Interface mutations in a nanobody against Altered inheritance of mitochondria protein 1

The nanobody covers a largely helical surface of Altered inheritance of mitochondria protein 1 from Hypocreales, where nonpolar side chains lie alongside a loop histidine and several basic residues. All structures and outcomes described here come from a model that predicts structure, and none was measured in a binding experiment.

Target sequence: MLSAIYRPRTLLLTRRAPIPPPRRPYTAPPRPQPSPPETPSMSPAEESIAERLRRVLHPTELLVRDVSGGCGSMYAIDIASPAFRGASILKQQRMVNAALGDVMRGWHGLQLNTRVSE

Starting nanobody: QVQLVESGGGLVQAGGSLRLSCGASGTIDDILNMGWYRQASGKQRELVASIVNKISTVYADSVKGRFTISRDNAKNTVYLQMNSLKPEDTAVYYCKAVILRGDSLEEYWGQGTQVTVSS

Predicted complex (target, then binder):
């Protein structure tokens, strides 16, 4: 009911952490992690989404794919996580939506599959 | 509205052990994960260990087999047992909790506790 209030507050927390937030290099080009050669690689947008989900939900399996033909407006996400244990399917989807937060702003759709993993 | 309080840091010789603890207090709905990050001087903060959904653990490769994370669910407290400490483990260790509140995630950090491992 009051979701608009929660979104801005949750994303920014109460003005900033008392300790400076981790100096994550969100503005500097990260050194690319070496990936196995010859794998279908994710786009930078897909990888940014995947990194966010990994940090919050620690999935054991994760696939993020732009299904809008490269427009970045529609995604398919398949995620297995131990964080989902004991949660209904609806709660699992809410957890993913919460982890994505304002990243989904402007998306036209999301195809989401969630599974419990060990 | 949620506070994380770390304790247990200090100075220890290489090969020694320390146990960190972090208690969460305040208005707590669902803790999705709790764990430890560290930041050595001049380096970026990195994940050390985390407990997900009270059961599953994640460790950085550099600490596997030496560090053990555990949780007392009744007290919303996590512990990091650090054995076989090396000078490279010297850092400020921060507790982090991720809490689901309603439909939103909230991240909380502790103030940090210094761990110094001398040779």
């Amino acid at each position: 009911m009051l979701s608009a209030i929660y979104r801005p507050r949750t994303l920014l927390l109460t003005r900033r952490a008392p300790i400076p937030p981790p100096r994550r290099p969100y503005t500097a080009p990260p050194r690319p992690q070496p990936s196995p050669p010859e794998t279908p690689s994710m786009s930078p947008a897909e990888e940014s989404i995947a990194e966010r989900l990994r940090r919050v939900l620690h999935p054991t399996e994760l696939l993020v794919r732009d299904v809008s033909g490269g427009c970045g407006s529609m995604y398919a996400i398949d995620i297995a996580s131990p964080a989902f244990r004991g949660a209904s399917i609806l709660k699992q989807q809410r957890m993913v939506n919460a982890a994505l937060g304002d990243v989904m702003r402007g998306w036209h759709g999301l195809q989401l599959n969630t599974r419990v993993s060990e | 509205q949620v506070q994380l309080v770390e304790s247990g840091g200090g100075l220890v010789q290489a090969g020694g052990s320390l146990r960190l603890s972090c208690g969460a207090s305040g208005t707590i709905d669902d803790i999705l994960n709790m764990g430890w990050y560290r930041q050595a001087s001049g380096k970026q903060r990195e994940l050390v260990a985390s407990i997900v959904n009270k059961i599953s653990t994640v460790y950085a490769d550099s600490v596997k087999g030496r560090f053990t994370i555990s949780r007392d669910n009744a007290k919303n407290t996590v512990y990091l047992q650090m054995n076989s400490l090396k000078p490279e483990d010297t850092a400020v260790y921060y507790c982090k909790a991720v809490i689901l509140r309603g439909d939103s995630l909230e991240e909380y950090w502790g103030q940090g506790t210094q761990v110094t491992v001398s040779s």

Residues are numbered sequentially along each chain, not by an antibody scheme. In the starting binder's CDR1, Asp30 forms a salt bridge with target Lys91, Leu32 rests on target Met95, and Asn33 hydrogen-bonds to the backbone of target Val56. CDR2 covers target His58, Pro82 and Ala83. In CDR3, Leu100 meets target Met95, and Leu105 lies against target Val56, Ala98 and Ala99. Each step mutates the running best, initially this design, and is compared with it.

Step 1. Binder Asn53 to Trp, in CDR2, has a large negative predicted effect. The asparagine hydrogen-bonds to the backbone of target Pro82 and Arg85, whereas the mutant cannot be placed reliably on the target. A bulky indole probably cannot reproduce the close polar fit of the small amide.

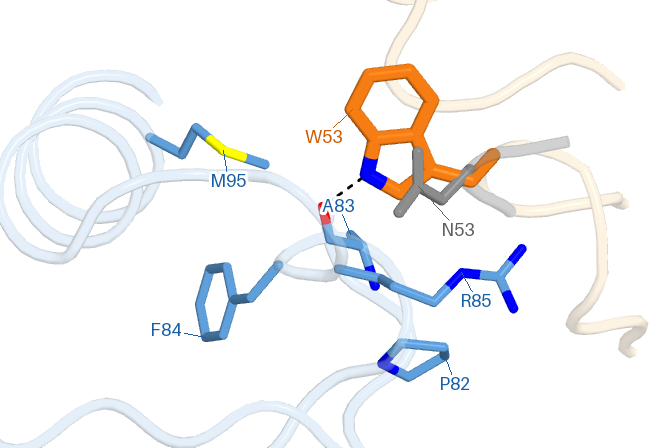
Asn53 to Trp, with the old side chain in gray, the new one in orange, and target residues including Pro82, Ala83 and Arg85 in blue. Here and below, any dashes link polar atoms that lie close in one sampled model; the text follows the consensus of the predictions, so the two can differ.

Step 2. With binder Ser50 to Lys in CDR2 and Leu100 to Pro in CDR3, the design comes out far behind in the prediction. Ser50 originally hydrogen-bonds to target His58 and Leu100 touches target Met95; no dependable binding mode emerges afterward. Lysine may crowd the histidine and proline may distort CDR3, but their effects cannot be separated.

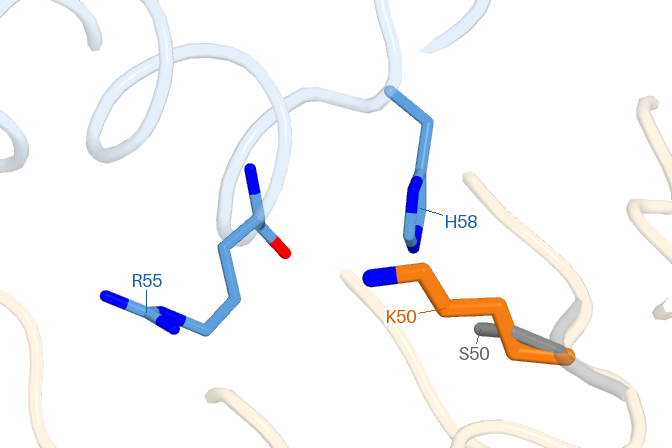
Ser50 to Lys, overlaid on the earlier pose, near target Arg55 and His58.

Step 3. Binder Asn33 to Ser in CDR1 and Ser56 to Asn in CDR2 are expected to give a weaker binder. Before mutation, Asn33 bonds to the backbone of target Val56, and Ser56 sits against target Pro82. The variant's placement is uncertain, so its contacts cannot show which mutation is responsible.

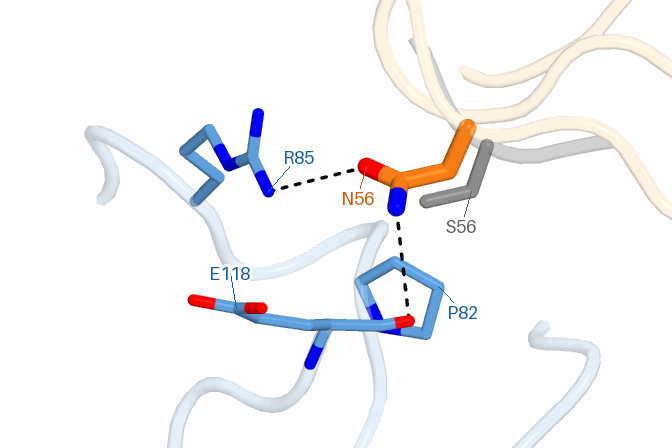
Ser56 to Asn beside target Pro82, Arg85 and Glu118.

Step 4. For binder Val52 to Tyr and Ser56 to Val in CDR2, with Glu106 to Ile in CDR3, the predicted effect is strongly negative. Val52 fits among target His58, Pro82 and Ala83, Ser56 adjoins that proline, and Glu106 has no stable partner. The mutant finds no convincing orientation, plausibly because tyrosine overfills the valine's space, although the other mutations may contribute.

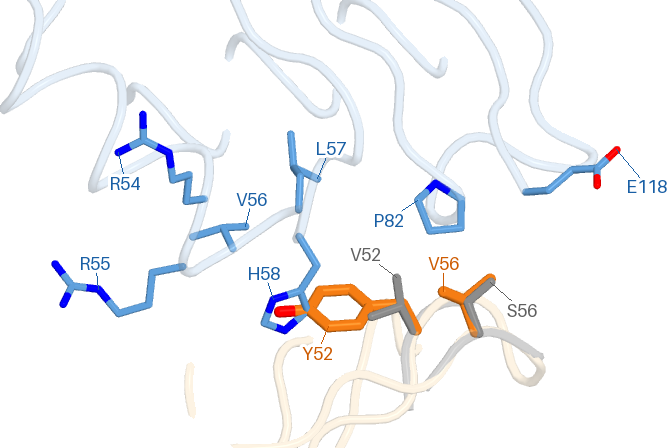
Val52 to Tyr and Ser56 to Val, overlaid on the earlier pose, near target Leu57, His58 and Pro82.

Step 5. Binder Ile55 to Leu, in CDR2, leaves the prediction about level. Either isomer only grazes target Arg85, as might be expected of a nonpolar group beside a charged one. Contacts appear elsewhere, including binder Leu47 against target His58, without a net benefit. The starting design remains the running best.

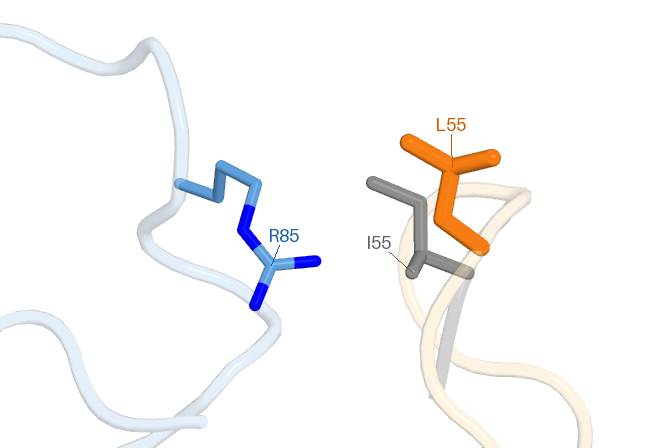
Ile55 to Leu next to target Arg85.

Step 6. Binder Val52 to Ile, Ile55 to Asp and Val58 to Met, all in CDR2, together come out ahead in the prediction. Ile52 keeps target His58 and Ala83 while trading Pro82 for Leu57. Asp55 turns a glancing contact with target Arg85 into a salt bridge, and Met58 lies against target His58, as the valine did. Charge pairing or better nonpolar fit could explain the gain, but this step isolates neither. All three mutations are carried forward.

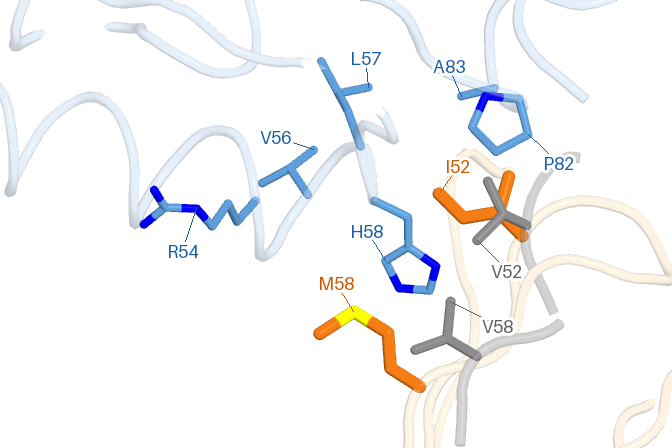
Val52 to Ile and Val58 to Met with target Leu57, His58, Pro82 and Ala83.

Step 7. The predicted effect of binder Ser56 to Met, in CDR2, is negative. Methionine retains the contact with target Pro82 and also reaches target Glu118, so the contacts do not explain the decline. A small polar residue may simply suit this site better.

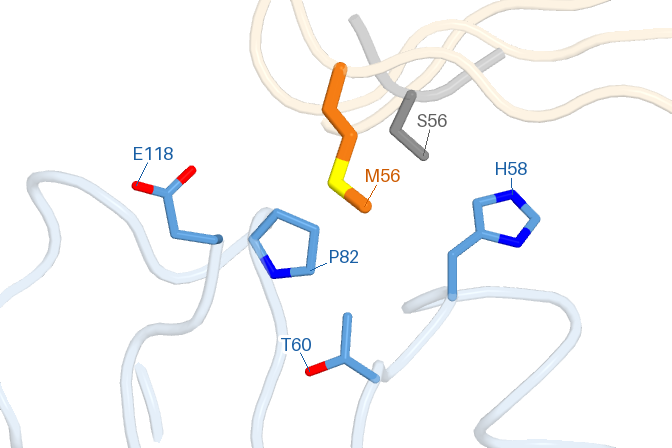
Ser56 to Met near target His58, Pro82 and Glu118.

Step 8. With binder Leu32 to Tyr in CDR1, the nanobody is expected to be a much weaker binder. Leucine makes a nonpolar contact with target Met95, while the tyrosine variant has no well-defined position on the target. One possible cause is the cost of burying a hydroxyl against a hydrophobic surface.

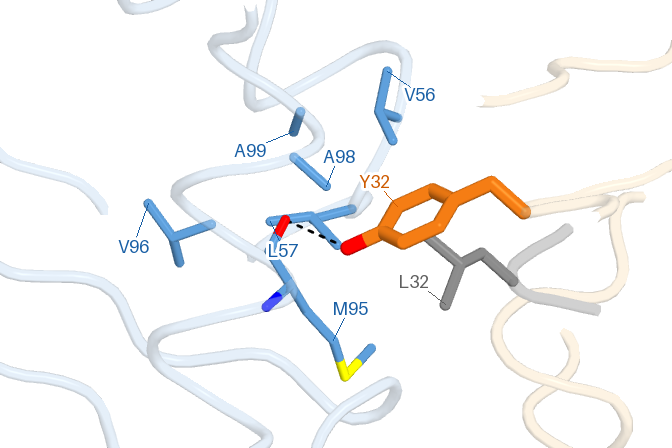
Leu32 to Tyr among target Val56, Leu57, Met95 and Ala99.

Step 9. Binder Ile52 to Val and Asp55 to Ile, both CDR2 reversions, produce little predicted change. Val52 returns from target Leu57 and His58 toward Pro82, and the salt bridge to target Arg85 disappears. This variant differs from the start only by binder Met58, which suggests that the methionine supplies much of the gain in step 6. The running best keeps Ile52 and Asp55.

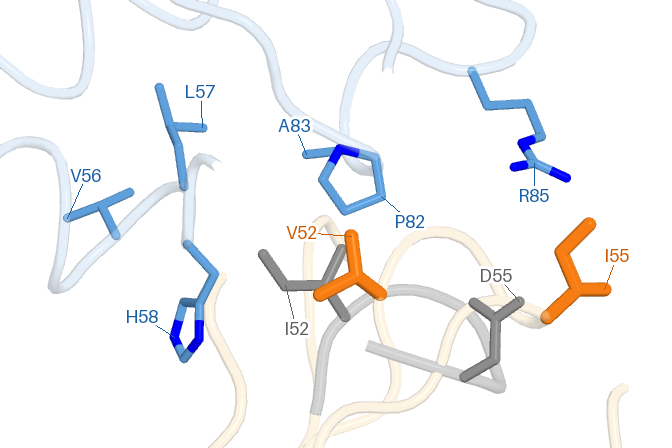
Ile52 to Val and Asp55 to Ile with target His58, Pro82, Ala83 and Arg85.

Step 10. Binder Asn33 to Ser in CDR1, combined with Leu105 to Arg in CDR3, comes out far behind in the prediction. Asn33's bond to the target backbone and Leu105's contacts with target Val56, Ala98 and Ala99 give way to an unreliable complex. Arginine seems poorly suited to a nonpolar patch with basic neighbours, though Ser33 also appears in the unfavorable step 3.

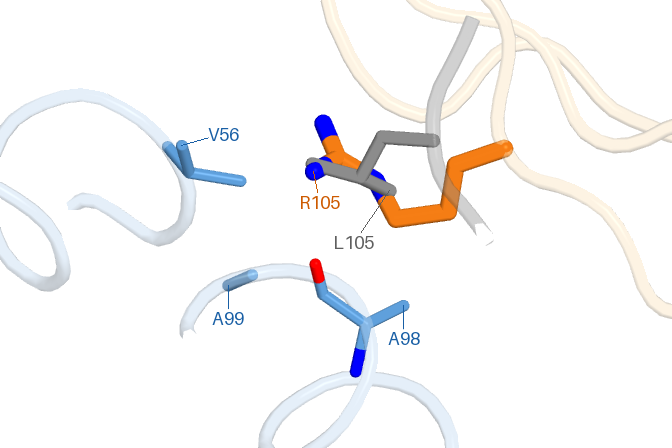
Leu105 to Arg, overlaid on the earlier pose, against target Val56, Ala98 and Ala99.

Step 11. Binder Asn33 to Ala in CDR1, with Ser50 to Leu and Met58 to His in CDR2, is predicted to be roughly neutral. The hydrogen bonds from positions 33 and 50 vanish, Leu50 leans on target His58, and the binder's new histidine has no lasting contact. Salt bridges to target Lys91 and Arg94 are also lost. In possible compensation, binder Leu105 gains a backbone hydrogen bond with target Ala98, and binder Glu107 meets target Arg55. The mutations are not retained.

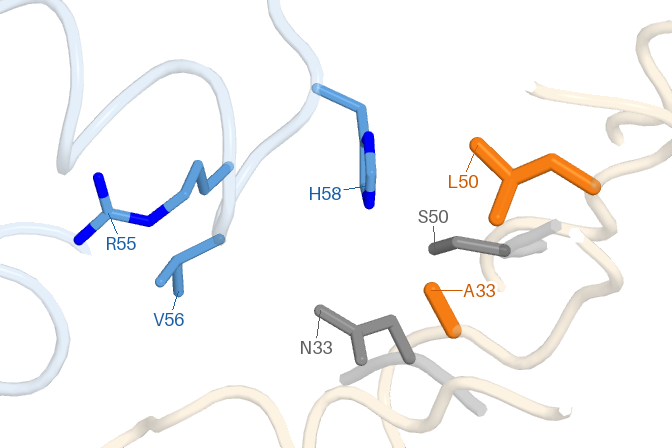
Asn33 to Ala and Ser50 to Leu beside target Arg55, Val56 and His58.

Step 12. Binder Ile31 to Leu in CDR1 and Leu105 to Val in CDR3 are expected to make a stronger binder. Neither residue at position 31 engages the target consistently. Val105 keeps target Val56 and Ala98 but gives up Ala99, and binder Leu32 slips away from target Met95. These losses offer no clear explanation for the improvement. Both mutations enter the running best.

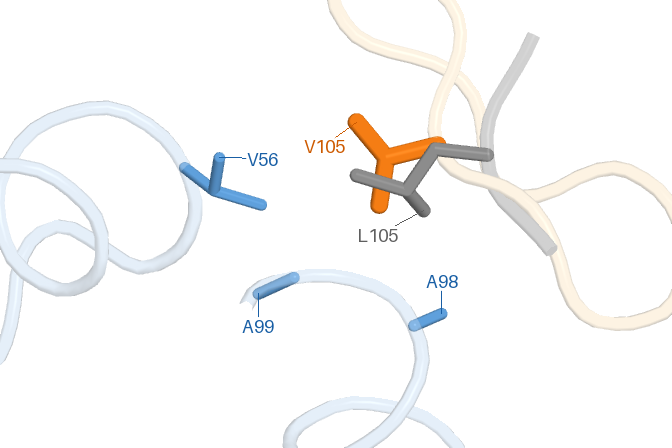
Leu105 to Val against target Val56, Ala98 and Ala99.

Step 13. Pairing binder Ser50 to Lys with Ser56 to Asn, both in CDR2, has a strongly negative predicted effect. Lys50 touches target His58 without the serine's hydrogen bond. Asn56 stays on target Pro82 but bonds to the backbone of target Glu118 instead of to Arg85, and binder Asn53 loses its bond to the Arg85 backbone. Since Leu50 is tolerated in step 11, lysine's charge or length may matter more than the missing bond, although neither mutation is tested alone.

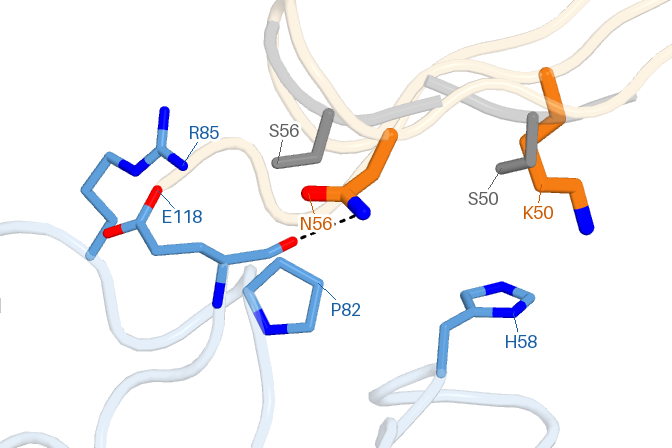
Ser50 to Lys and Ser56 to Asn with target His58, Pro82, Arg85 and Glu118.

Step 14. The variant carrying binder Leu32 to Ile in CDR1, plus Ser104 to Gly and Val105 to Ala in CDR3, comes out behind in the prediction. Ile32 settles against target Val56, and position 104 still only brushes target Ala98. Ala105 gains a backbone hydrogen bond with Ala98 but no longer reaches Val56, while binder Gly102 and Asp103 lose their polar links to target Arg94. Smaller side chains may leave CDR3 less well anchored.

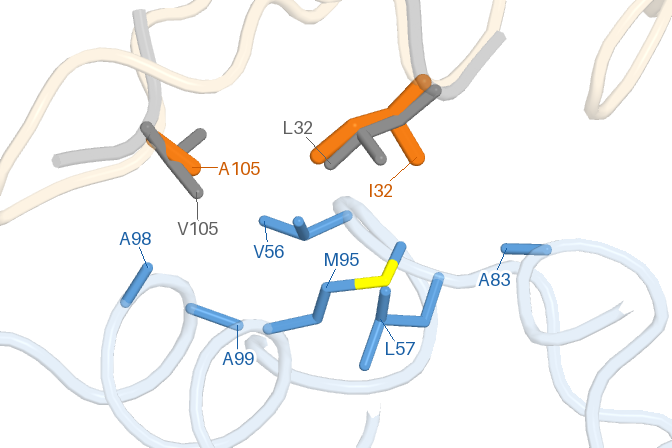
Val105 to Ala and Leu32 to Ile near target Val56, Met95 and Ala98.

Step 15. For binder Leu32 to Trp, in CDR1, the predicted effect is positive. Where leucine only skims the surface, the indole lies against target Val56, Leu57, Met95 and Ala99. Binder Lys96 also gains a hydrogen bond to the backbone of target Arg55, and binder Glu107 reaches target Val56. Tryptophan probably fills a hydrophobic hollow. The contrast with tyrosine in step 8 may reflect its broader ring and lack of a hydroxyl, or room opened by the intervening change to Val105. Trp32 is carried forward.

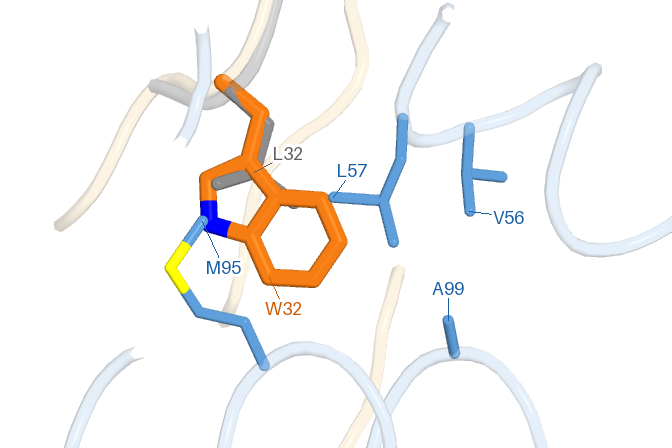
Leu32 to Trp among target Val56, Leu57, Met95 and Ala99.

Step 16. With binder Val105 to Met and Glu107 to Asp, both in CDR3, a much weaker binder is expected. In the running best, Val105 covers target Val56, Ala98 and Ala99, and Glu107 forms a salt bridge with target Arg55. The mutant yields no trustworthy arrangement. Methionine may be too long beside binder Trp32, or aspartate too short to preserve the glutamate's contacts.

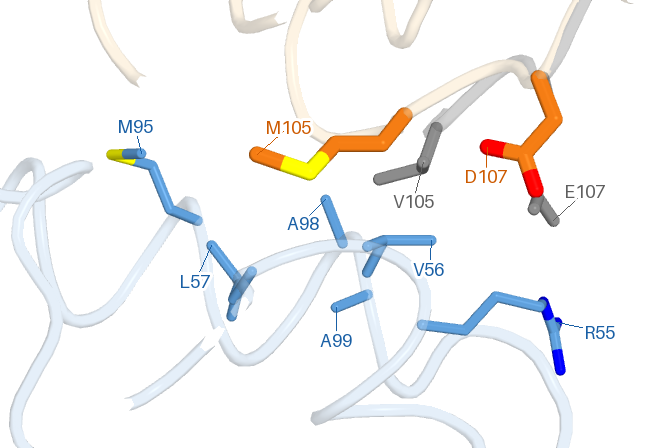
Val105 to Met and Glu107 to Asp, overlaid on the earlier pose, near target Arg55, Val56, Ala98 and Ala99.

The overall best is the design from step 15, which comes out far ahead of the start in the prediction and has a confidently modelled interface. It carries Ile31 to Leu, Leu32 to Trp, Val52 to Ile, Ile55 to Asp, Val58 to Met and Leu105 to Val.

Final nanobody: QVQLVESGGGLVQAGGSLRLSCGASGTIDDLWNMGWYRQASGKQRELVASIINKDSTMYADSVKGRFTISRDNAKNTVYLQMNSLKPEDTAVYYCKAVILRGDSVEEYWGQGTQVTVSS

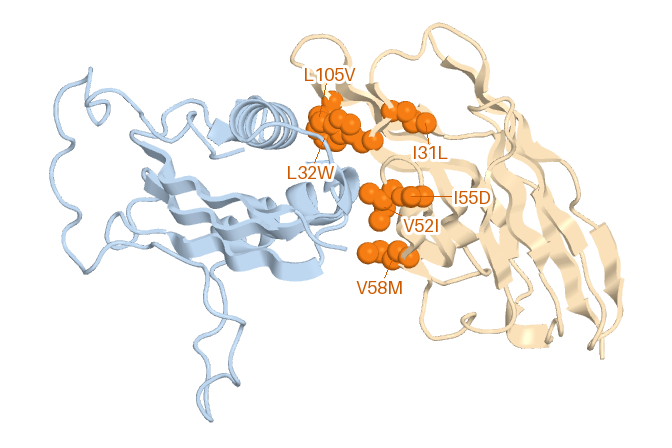
The final complex, with the target in pale blue, the binder in pale orange and side chains that differ from the start as orange spheres.

The predictions favor a binder that covers the target's nonpolar patch of Val56, Leu57, Met95, Ala98 and Ala99 with tryptophan at position 32 and a compact aliphatic residue such as valine at 105. Around target His58, Pro82 and Ala83, they favor valine or isoleucine at binder position 52, methionine at 58, and the small polar Asn53 and Ser56. Binder Asp30, Asp55, Asp103 and Glu107 complement target Lys91, Arg85, Arg94 and Arg55, respectively, although not every salt bridge appears necessary.

The clearest substitutions to avoid are binder Trp53, Met56 and Tyr32, each unfavorable alone in the prediction. Lys50 and Arg105, which add positive charge against a basic surface, are suspect only from combined mutations, as are Tyr52, Pro100 and the pairing of Met105 with Asp107. Extra bulk is favored where it can fill nonpolar space, and disfavored where a small polar side chain already fits the target loop around Pro82 and Arg85.